# Nanobody design against an archaeal DUF2283 domain-containing protein

Target sequence: MEATVENVDKLDVAYDKQRDVLYISFGEPREADESKLTENDIVVRYRHGKVVGLTIISFSKRLPPEH

Starting nanobody, numbered sequentially along the chain: QVKLEESGGGLVQAGGSLRLSCAASGSLSEILMIGWFRQAPGKEREFVADILWIGGNTYYADSVKGRFTIYRDNYKNTVYLQMNSLKPEDTAVYYCNAGTESNIGAYWGQGTQVTVSS

A model of the two together, with the target as the first chain:
């Protein structure tokens, strides 16, 4: 059985502070063959029709303010 | 592997224009975005502009909005930064950077010097 998008114990997360972008991979990072940009500036990455990752742009601006 | 090669830097008088180029080669299917950063002497590197490889959305630092334009030539796999109304404060080494999903450290070019004289 291939890895699926619901395998949360294999989530790979990386934050690029300089660009303020959060990279999320479901399972080991894999090369995508298709990408779509949502209206909320999230890139959904696909391989063979399955979601393999998300790229969240302007990540820190989505967090609540701190004191 | 992604290679980035910058060109177009130089000396220009205040109020002038320059166009920087960043040619990308190698494993381009991994690229999510390509953009520009700059570092002036004694300062930390700062974000200038970004363009998504998919969809083409652009993002700018507030200090350059309205003066700089980032755009892409998909045929040549080249990203351009058109810099207009240049100010001495824009003097810096400009670096091209590619963000990919498989390399958290991202790929950097060698940098190109831009000097704006008053």
């Amino acid at each position: 059985m291939e890895a699926t998008v619901e395998n949360v114990d294999k989530l790979d997360v990386a934050y690029d502070k300089q660009r303020d972008v959060l990279y999320i991979s479901f399972g080991e990072p894999r090369e995508a063959d298709e990408s779509k940009l949502t209206e909320n500036d999230i890139v959904v990455r696909y391989r063979h029709g399955k979601v393999v990752g998300l790229t969240i742009i302007s990540f820190s601006k989505r967090l609540p303010p701190e004191h | 592997q992604v290679k980035l090669e910058e060109s177009g830097g130089g000396l220009v008088q205040a109020g002038g224009s320059l166009r920087l180029s960043c040619a990308a080669s190698g494993s381009l299917s991994e690229i999510l975005m390509i953009g520009w950063f700059r570092q002036a002497p004694g300062k930390e590197r700062e974000f200038v502009a970004d363009i998504l490889w998919i969809g083409g959305n652009t993002y700018y630092a507030d200090s350059v909005k309205g003066r700089f334009t980032i755009y892409r030539d998909n045929y040549k796999n080249t990203v351009y930064l058109q810099m207009n109304s240049l100010k001495p404060e824009d003097t810096a080494v400009y670096y091209c950077n590619a963000g990919t999903e498989s390399n958290i450290g991202a790929y950097w070019g060698q940098g190109t010097q831009v000097t704006v004289s008053s």

All structures and outcomes come from computational prediction and may not reflect real binding.

## CDR1 and the other binder loops

Introducing M33P + D50P, in CDR1 and CDR2, has a negative predicted effect. Neither this variant nor the starting design, which serves as the reference, can be placed reliably on the target. Proline restricts the backbone and may disturb the nanobody's fold.

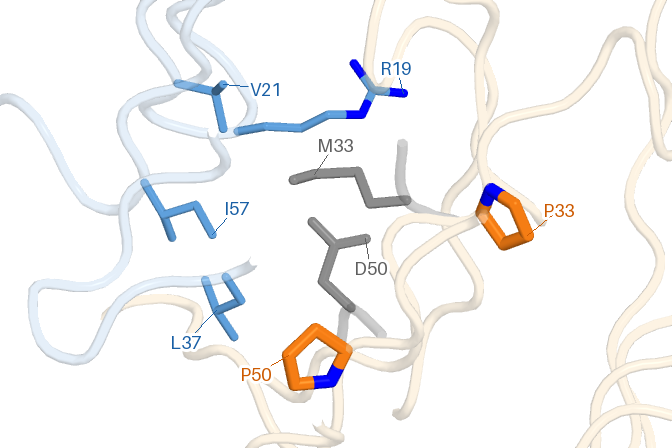
M33P + D50P near target R19, V21 and I57, with old side chains in gray, new ones in orange and target residues in blue. In every panel, a dashed line is a polar contact in that particular model; the text counts only contacts that most of the models share.

The CDR3 pair T100W + E101D is predicted to be tolerated, ranking about level with the reference. D101 forms a salt bridge with target R45, while W100 only grazes target Y23. These contacts bring no advantage, and the pair is not kept.

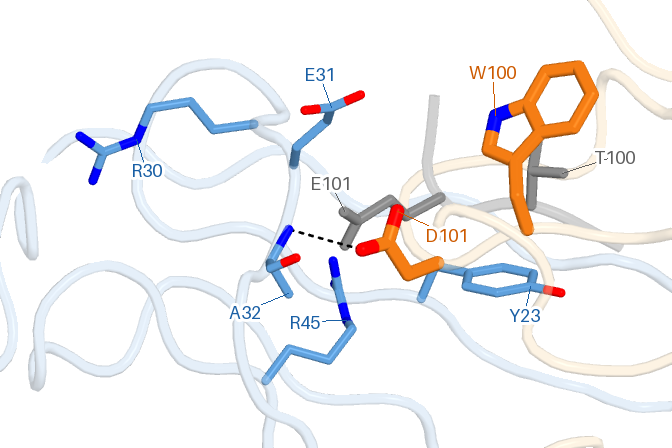
T100W + E101D with target Y23, E31 and R45.

With L32K + I104S, the ranking is essentially unchanged. K32 in CDR1 lies against target Y23 and R45, and S104 in CDR3 against target D16. Repulsion between the lysine and arginine may offset any gain. The reference stays.

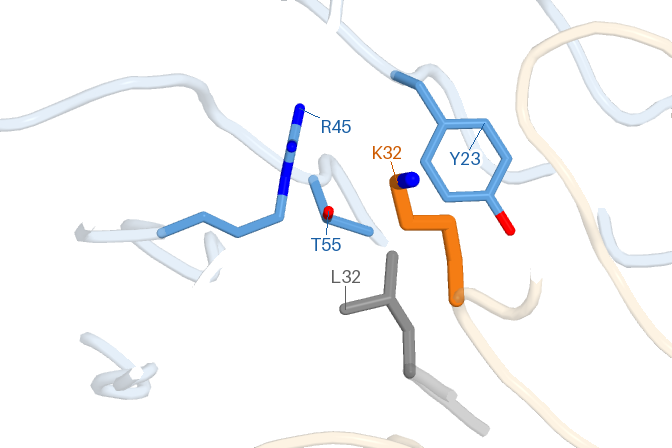
L32K with target Y23, R45 and T55.

G35P + I104P ranks worse. These CDR1 and CDR3 mutations leave the binding mode unresolved, so no contact explains the result, though backbone strain from proline is again plausible.

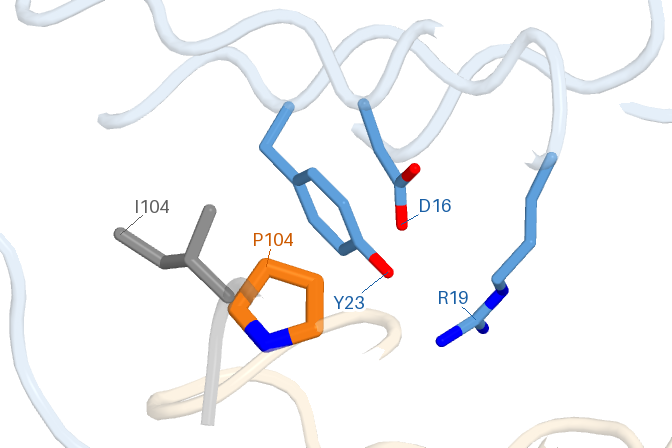
I104P near target D16, R19 and Y23, with the old binder laid onto the new pose.

M33W + D50N is predicted to be damaging. It enlarges a CDR1 side chain and removes a CDR2 negative charge, but without a dependable pose neither change can be tied to the target surface.

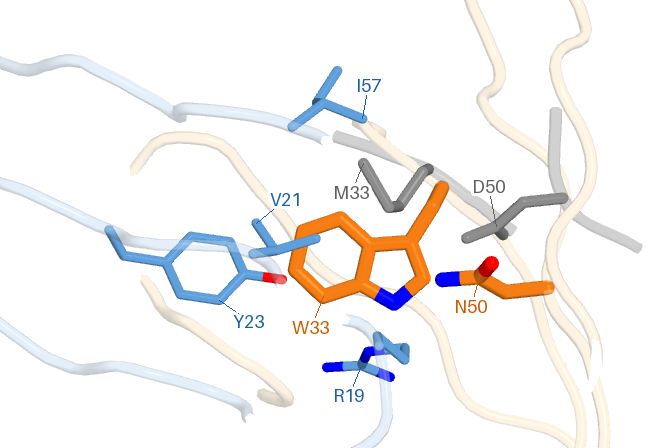
M33W + D50N with target R19, Y23 and I57.

## CDR2 and the first half of CDR3

For Y59G + E101R, the predicted effect is negative. CDR2 loses an aromatic ring and a CDR3 charge is reversed. The binder's placement remains uncertain, leaving the cause open.

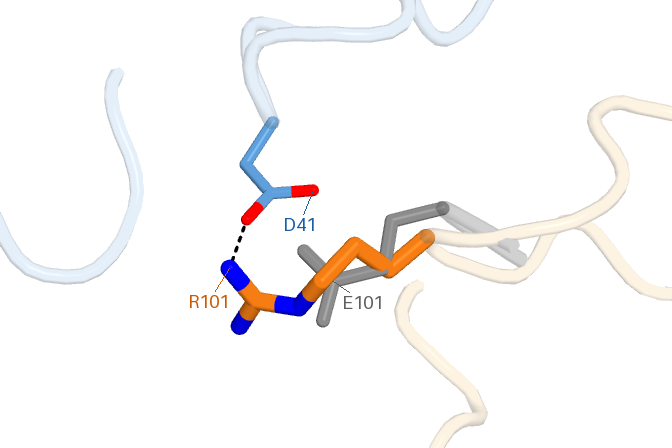
E101R and target D41, with the old binder laid onto the new pose.

The variant I54S + N97Y ranks worse than the reference. It puts a small polar group in CDR2 and a bulky ring at the base of CDR3, and yields no trustworthy contacts to interpret.

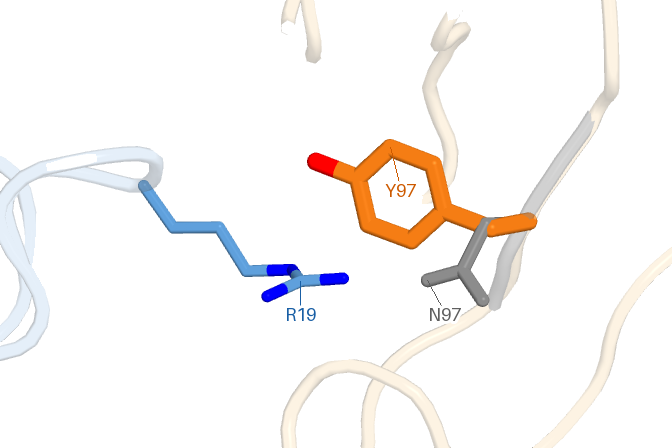
N97Y and target R19, with the old binder laid onto the new pose.

E30Q + S102Y is predicted to be advantageous and becomes the reference. The binder now adopts a defined pose. Y102 in CDR3 packs against target P29, R30, E31 and R45, while Q30 in CDR1 touches and hydrogen-bonds to target E31. A broad ring probably suits this patch of proline and long side chains, and a neutral amide can approach E31 without a glutamate's repulsion. The two contributions cannot be separated.

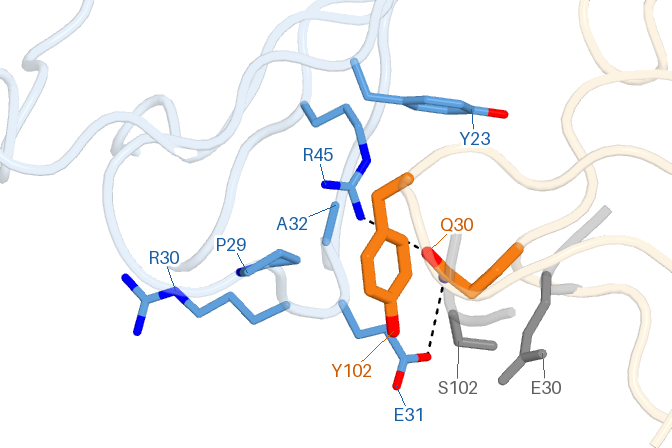
E30Q + S102Y with target P29, R30, E31 and R45, with the old binder laid onto the new pose.

N97I + T100G, both in CDR3, ranks far worse. In the reference, N97 rests against target R19 and hydrogen-bonds to it through both side chain and backbone, while T100 makes a backbone hydrogen bond with target Y23. The variant loses its defined pose. Isoleucine cannot replace the amide's bonding, and glycine may make the loop too flexible.

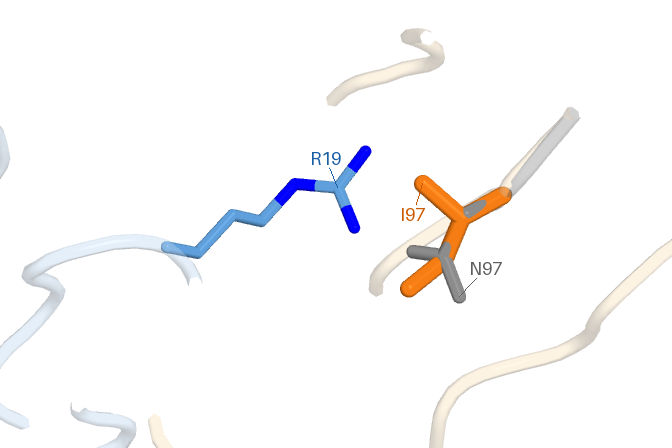
N97I and target R19, with the variant laid onto the earlier design's pose.

The triple mutation G35R + Y59W + N103Q has a negative predicted effect. Beforehand, G35 just reaches target R19, Y59 hydrogen-bonds to target D41 and packs against D41 and I57, and N103 contacts target A14 and Y23. Afterwards the pose is unreliable. Arginine may crowd and repel target R19, and tryptophan lacks the tyrosine hydroxyl suited to D41.

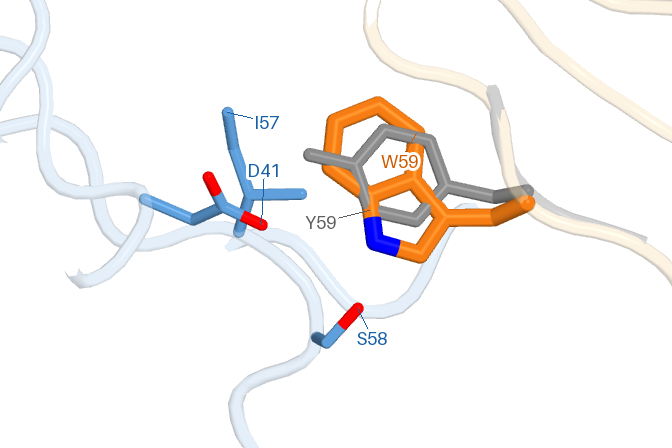
Y59W with target D41, I57 and S58, with the variant laid onto the earlier design's pose.

## The middle of CDR3 and neighbouring loops

E101L + N103R ranks far better and is adopted as the reference. E101 had a hydrogen bond to target S35 and a salt bridge to target R45. L101 gives up both and packs against R45, retaining the backbone hydrogen bond with target T55. R103 only brushes target Y23 and P29, while binder I104 gains packing against target A14, D16 and Y23, partly the surface N103 had covered.

Elsewhere, binder Q30 loses its hydrogen bond to target E31, and binder N97 its packing against target R19. The gain suggests that a closer nonpolar fit along CDR3 outweighs the lost polar bonds, although neither mutation is tested alone.

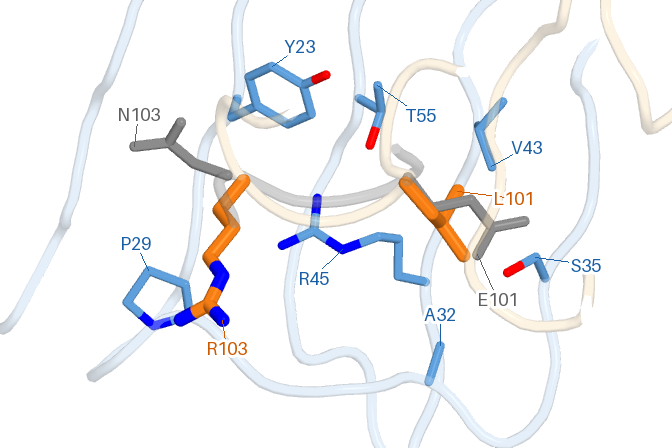
E101L + N103R with target Y23, P29, S35, R45 and T55.

I34T + Y102K + R103K is predicted to be strongly damaging. K102 retains contact with target R30 and E31 but loses the tyrosine's packing against P29 and R45. T34 in CDR1 gives up a marginal contact with target R19, and binder L101 loses its backbone bond to target T55. Binder L32 shifts from target V21 to V43.

K103, replacing a loosely engaged arginine, gains a backbone hydrogen bond with target Y23, and binder framework residues R45 and F47 reach target Q18. These additions apparently do not compensate for the losses in CDR3.

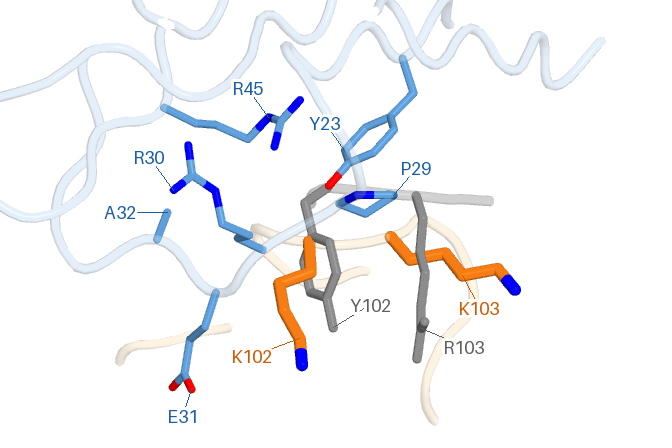
Y102K + R103K with target Y23, P29, R30, E31 and R45.

The predicted effect of D50E + Y102H is strongly negative. D50 in CDR2 packs against target R19 and forms a salt bridge with it, whereas E50 hardly reaches it despite having the same charge. H102 touches the same target residues as the tyrosine. The lost bridge is the visible explanation, suggesting that side-chain length matters here, but the smaller, more polar ring may also contribute.

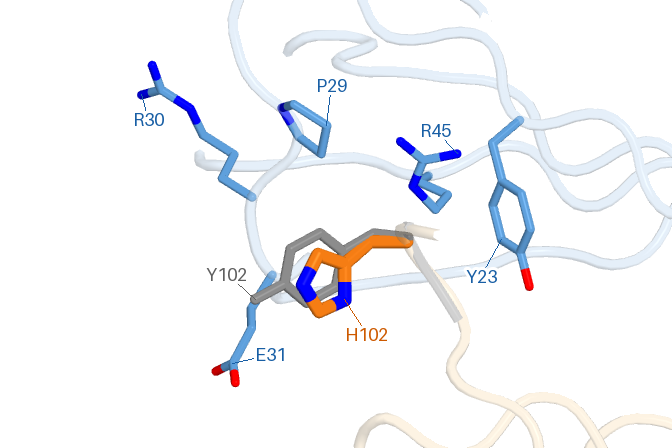
Y102H with target P29, R30, E31 and R45.

Q30E + I54L + L101T ranks far worse. Q30 had packed against target E31 and hydrogen-bonded to the backbone of target A32, whereas E30 places a negative charge beside E31. T101 keeps the backbone bond with target T55 but trades packing against target R45 for another backbone bond. Residue 54 in CDR2 moves from target S35 to K36 and L37. Charge repulsion and lost leucine packing at 101 are plausible causes.

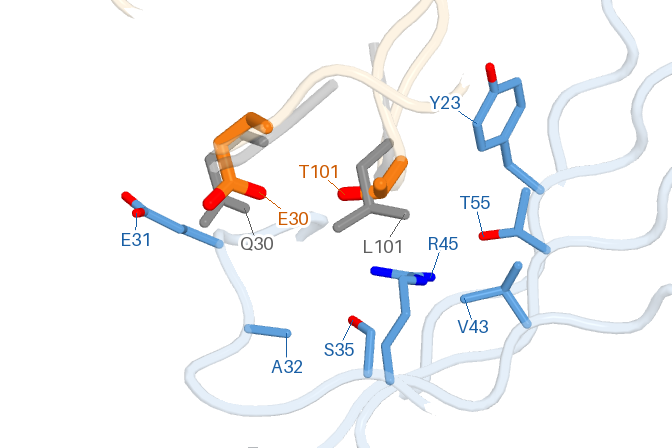
Q30E + L101T with target E31, A32, R45 and T55.

Combining N57F + Y102G is predicted to be highly damaging. N57 in CDR2 hydrogen-bonds to target D41, while F57 only skims D41 and L37. G102 replaces the tyrosine's broad packing with faint contacts to target Y23 and R45. Both losses probably matter.

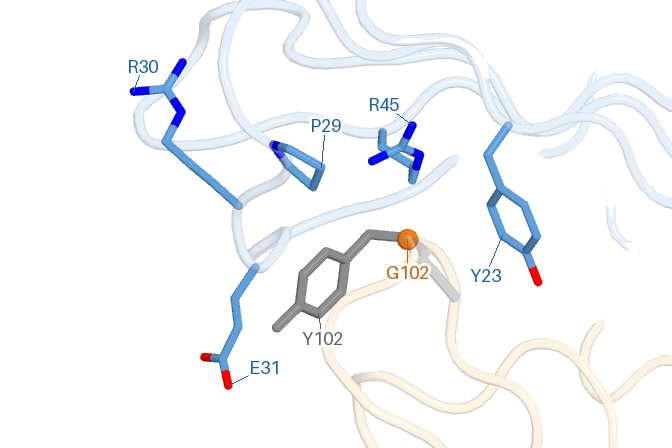
Y102G with target Y23, P29, R30, E31 and R45.

## CDR2 and the base of CDR3

For I54L + G55S + T100L, the predicted effect is positive, and this variant becomes the reference. Residue 54 leaves target S35 to pack against target V43, a nonpolar partner suited to leucine. S55, like the glycine, scarcely touches target L37, and L100 preserves the backbone hydrogen bond with target Y23, so contacts explain little at these two positions. I54L also appears in a much poorer variant, where it packs differently, so its value may depend on context.

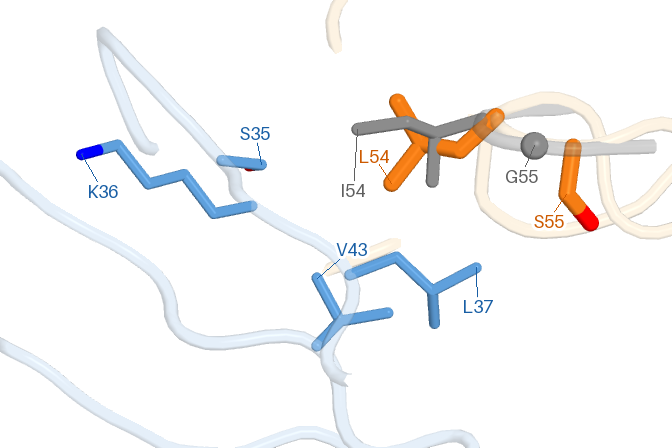
I54L + G55S with target S35, K36, L37 and V43.

Y59H + N97L ranks worse. H59 makes no consistent target contact, losing the tyrosine's hydrogen bond to target D41 and packing against target I57. L97 rests against target R19 but forms none of the asparagine's hydrogen bonds. Binder D50 also loses its packing and salt bridge with R19, and binder M33 leaves target I57. New contacts from binder L32, L101 and R103 apparently cannot offset this disrupted polar network.

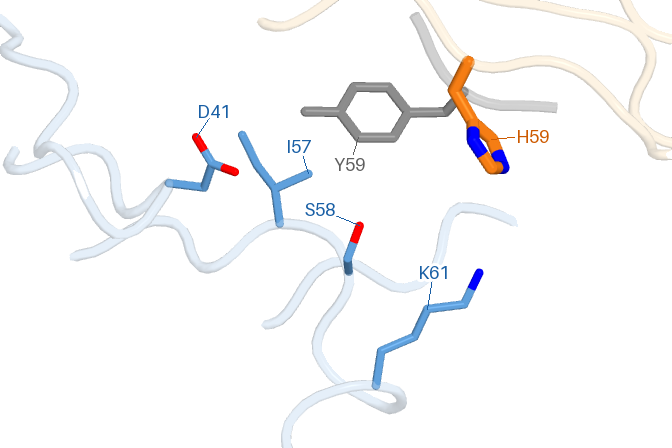
Y59H with target D41, I57, S58 and K61.

## The complete interface

The best design carries E30Q + I54L + G55S + T100L + E101L + S102Y + N103R. It ranks far better than the starting nanobody and has a confidently predicted interface.

Final sequence: QVKLEESGGGLVQAGGSLRLSCAASGSLSQILMIGWFRQAPGKEREFVADILWLSGNTYYADSVKGRFTIYRDNYKNTVYLQMNSLKPEDTAVYYCNAGLLYRIGAYWGQGTQVTVSS

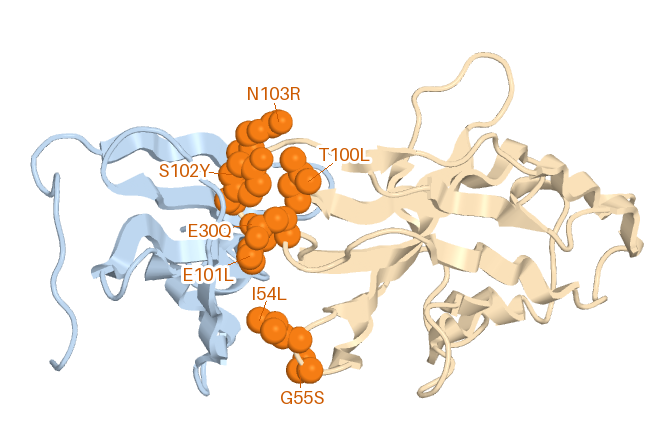
The final complex, with the target in pale blue, the binder in pale orange and side chains that differ from the start as orange spheres.

The predictions favor a CDR3 that combines backbone hydrogen bonds with close packing. Binder residues 100 and 101 bond through their backbones to target Y23 and T55. Nonpolar L101 lies against target R45, the large ring of Y102 covers target P29, R30, E31 and R45, and I104 packs against target A14, Y15, D16 and Y23.

They also favor well-matched polar partners: a short acid at binder position 50 and an amide at 97 for target R19, binder N57 and Y59 for target D41, and neutral Q30 beside target E31. Hydrophobic residues complete the modelled interface, with binder L32 against target V21 and T55, M33 against R19 and I57, L52 against L37 and I57, and L54 against V43.

The changes to avoid are those recurring in poorly ranked variants or bringing like charges together: replacing binder D50, Y59, N97 or Y102, restoring an acid at position 30, and introducing prolines at the tested sites. Because every variant combines mutations, these single-position preferences remain inferences.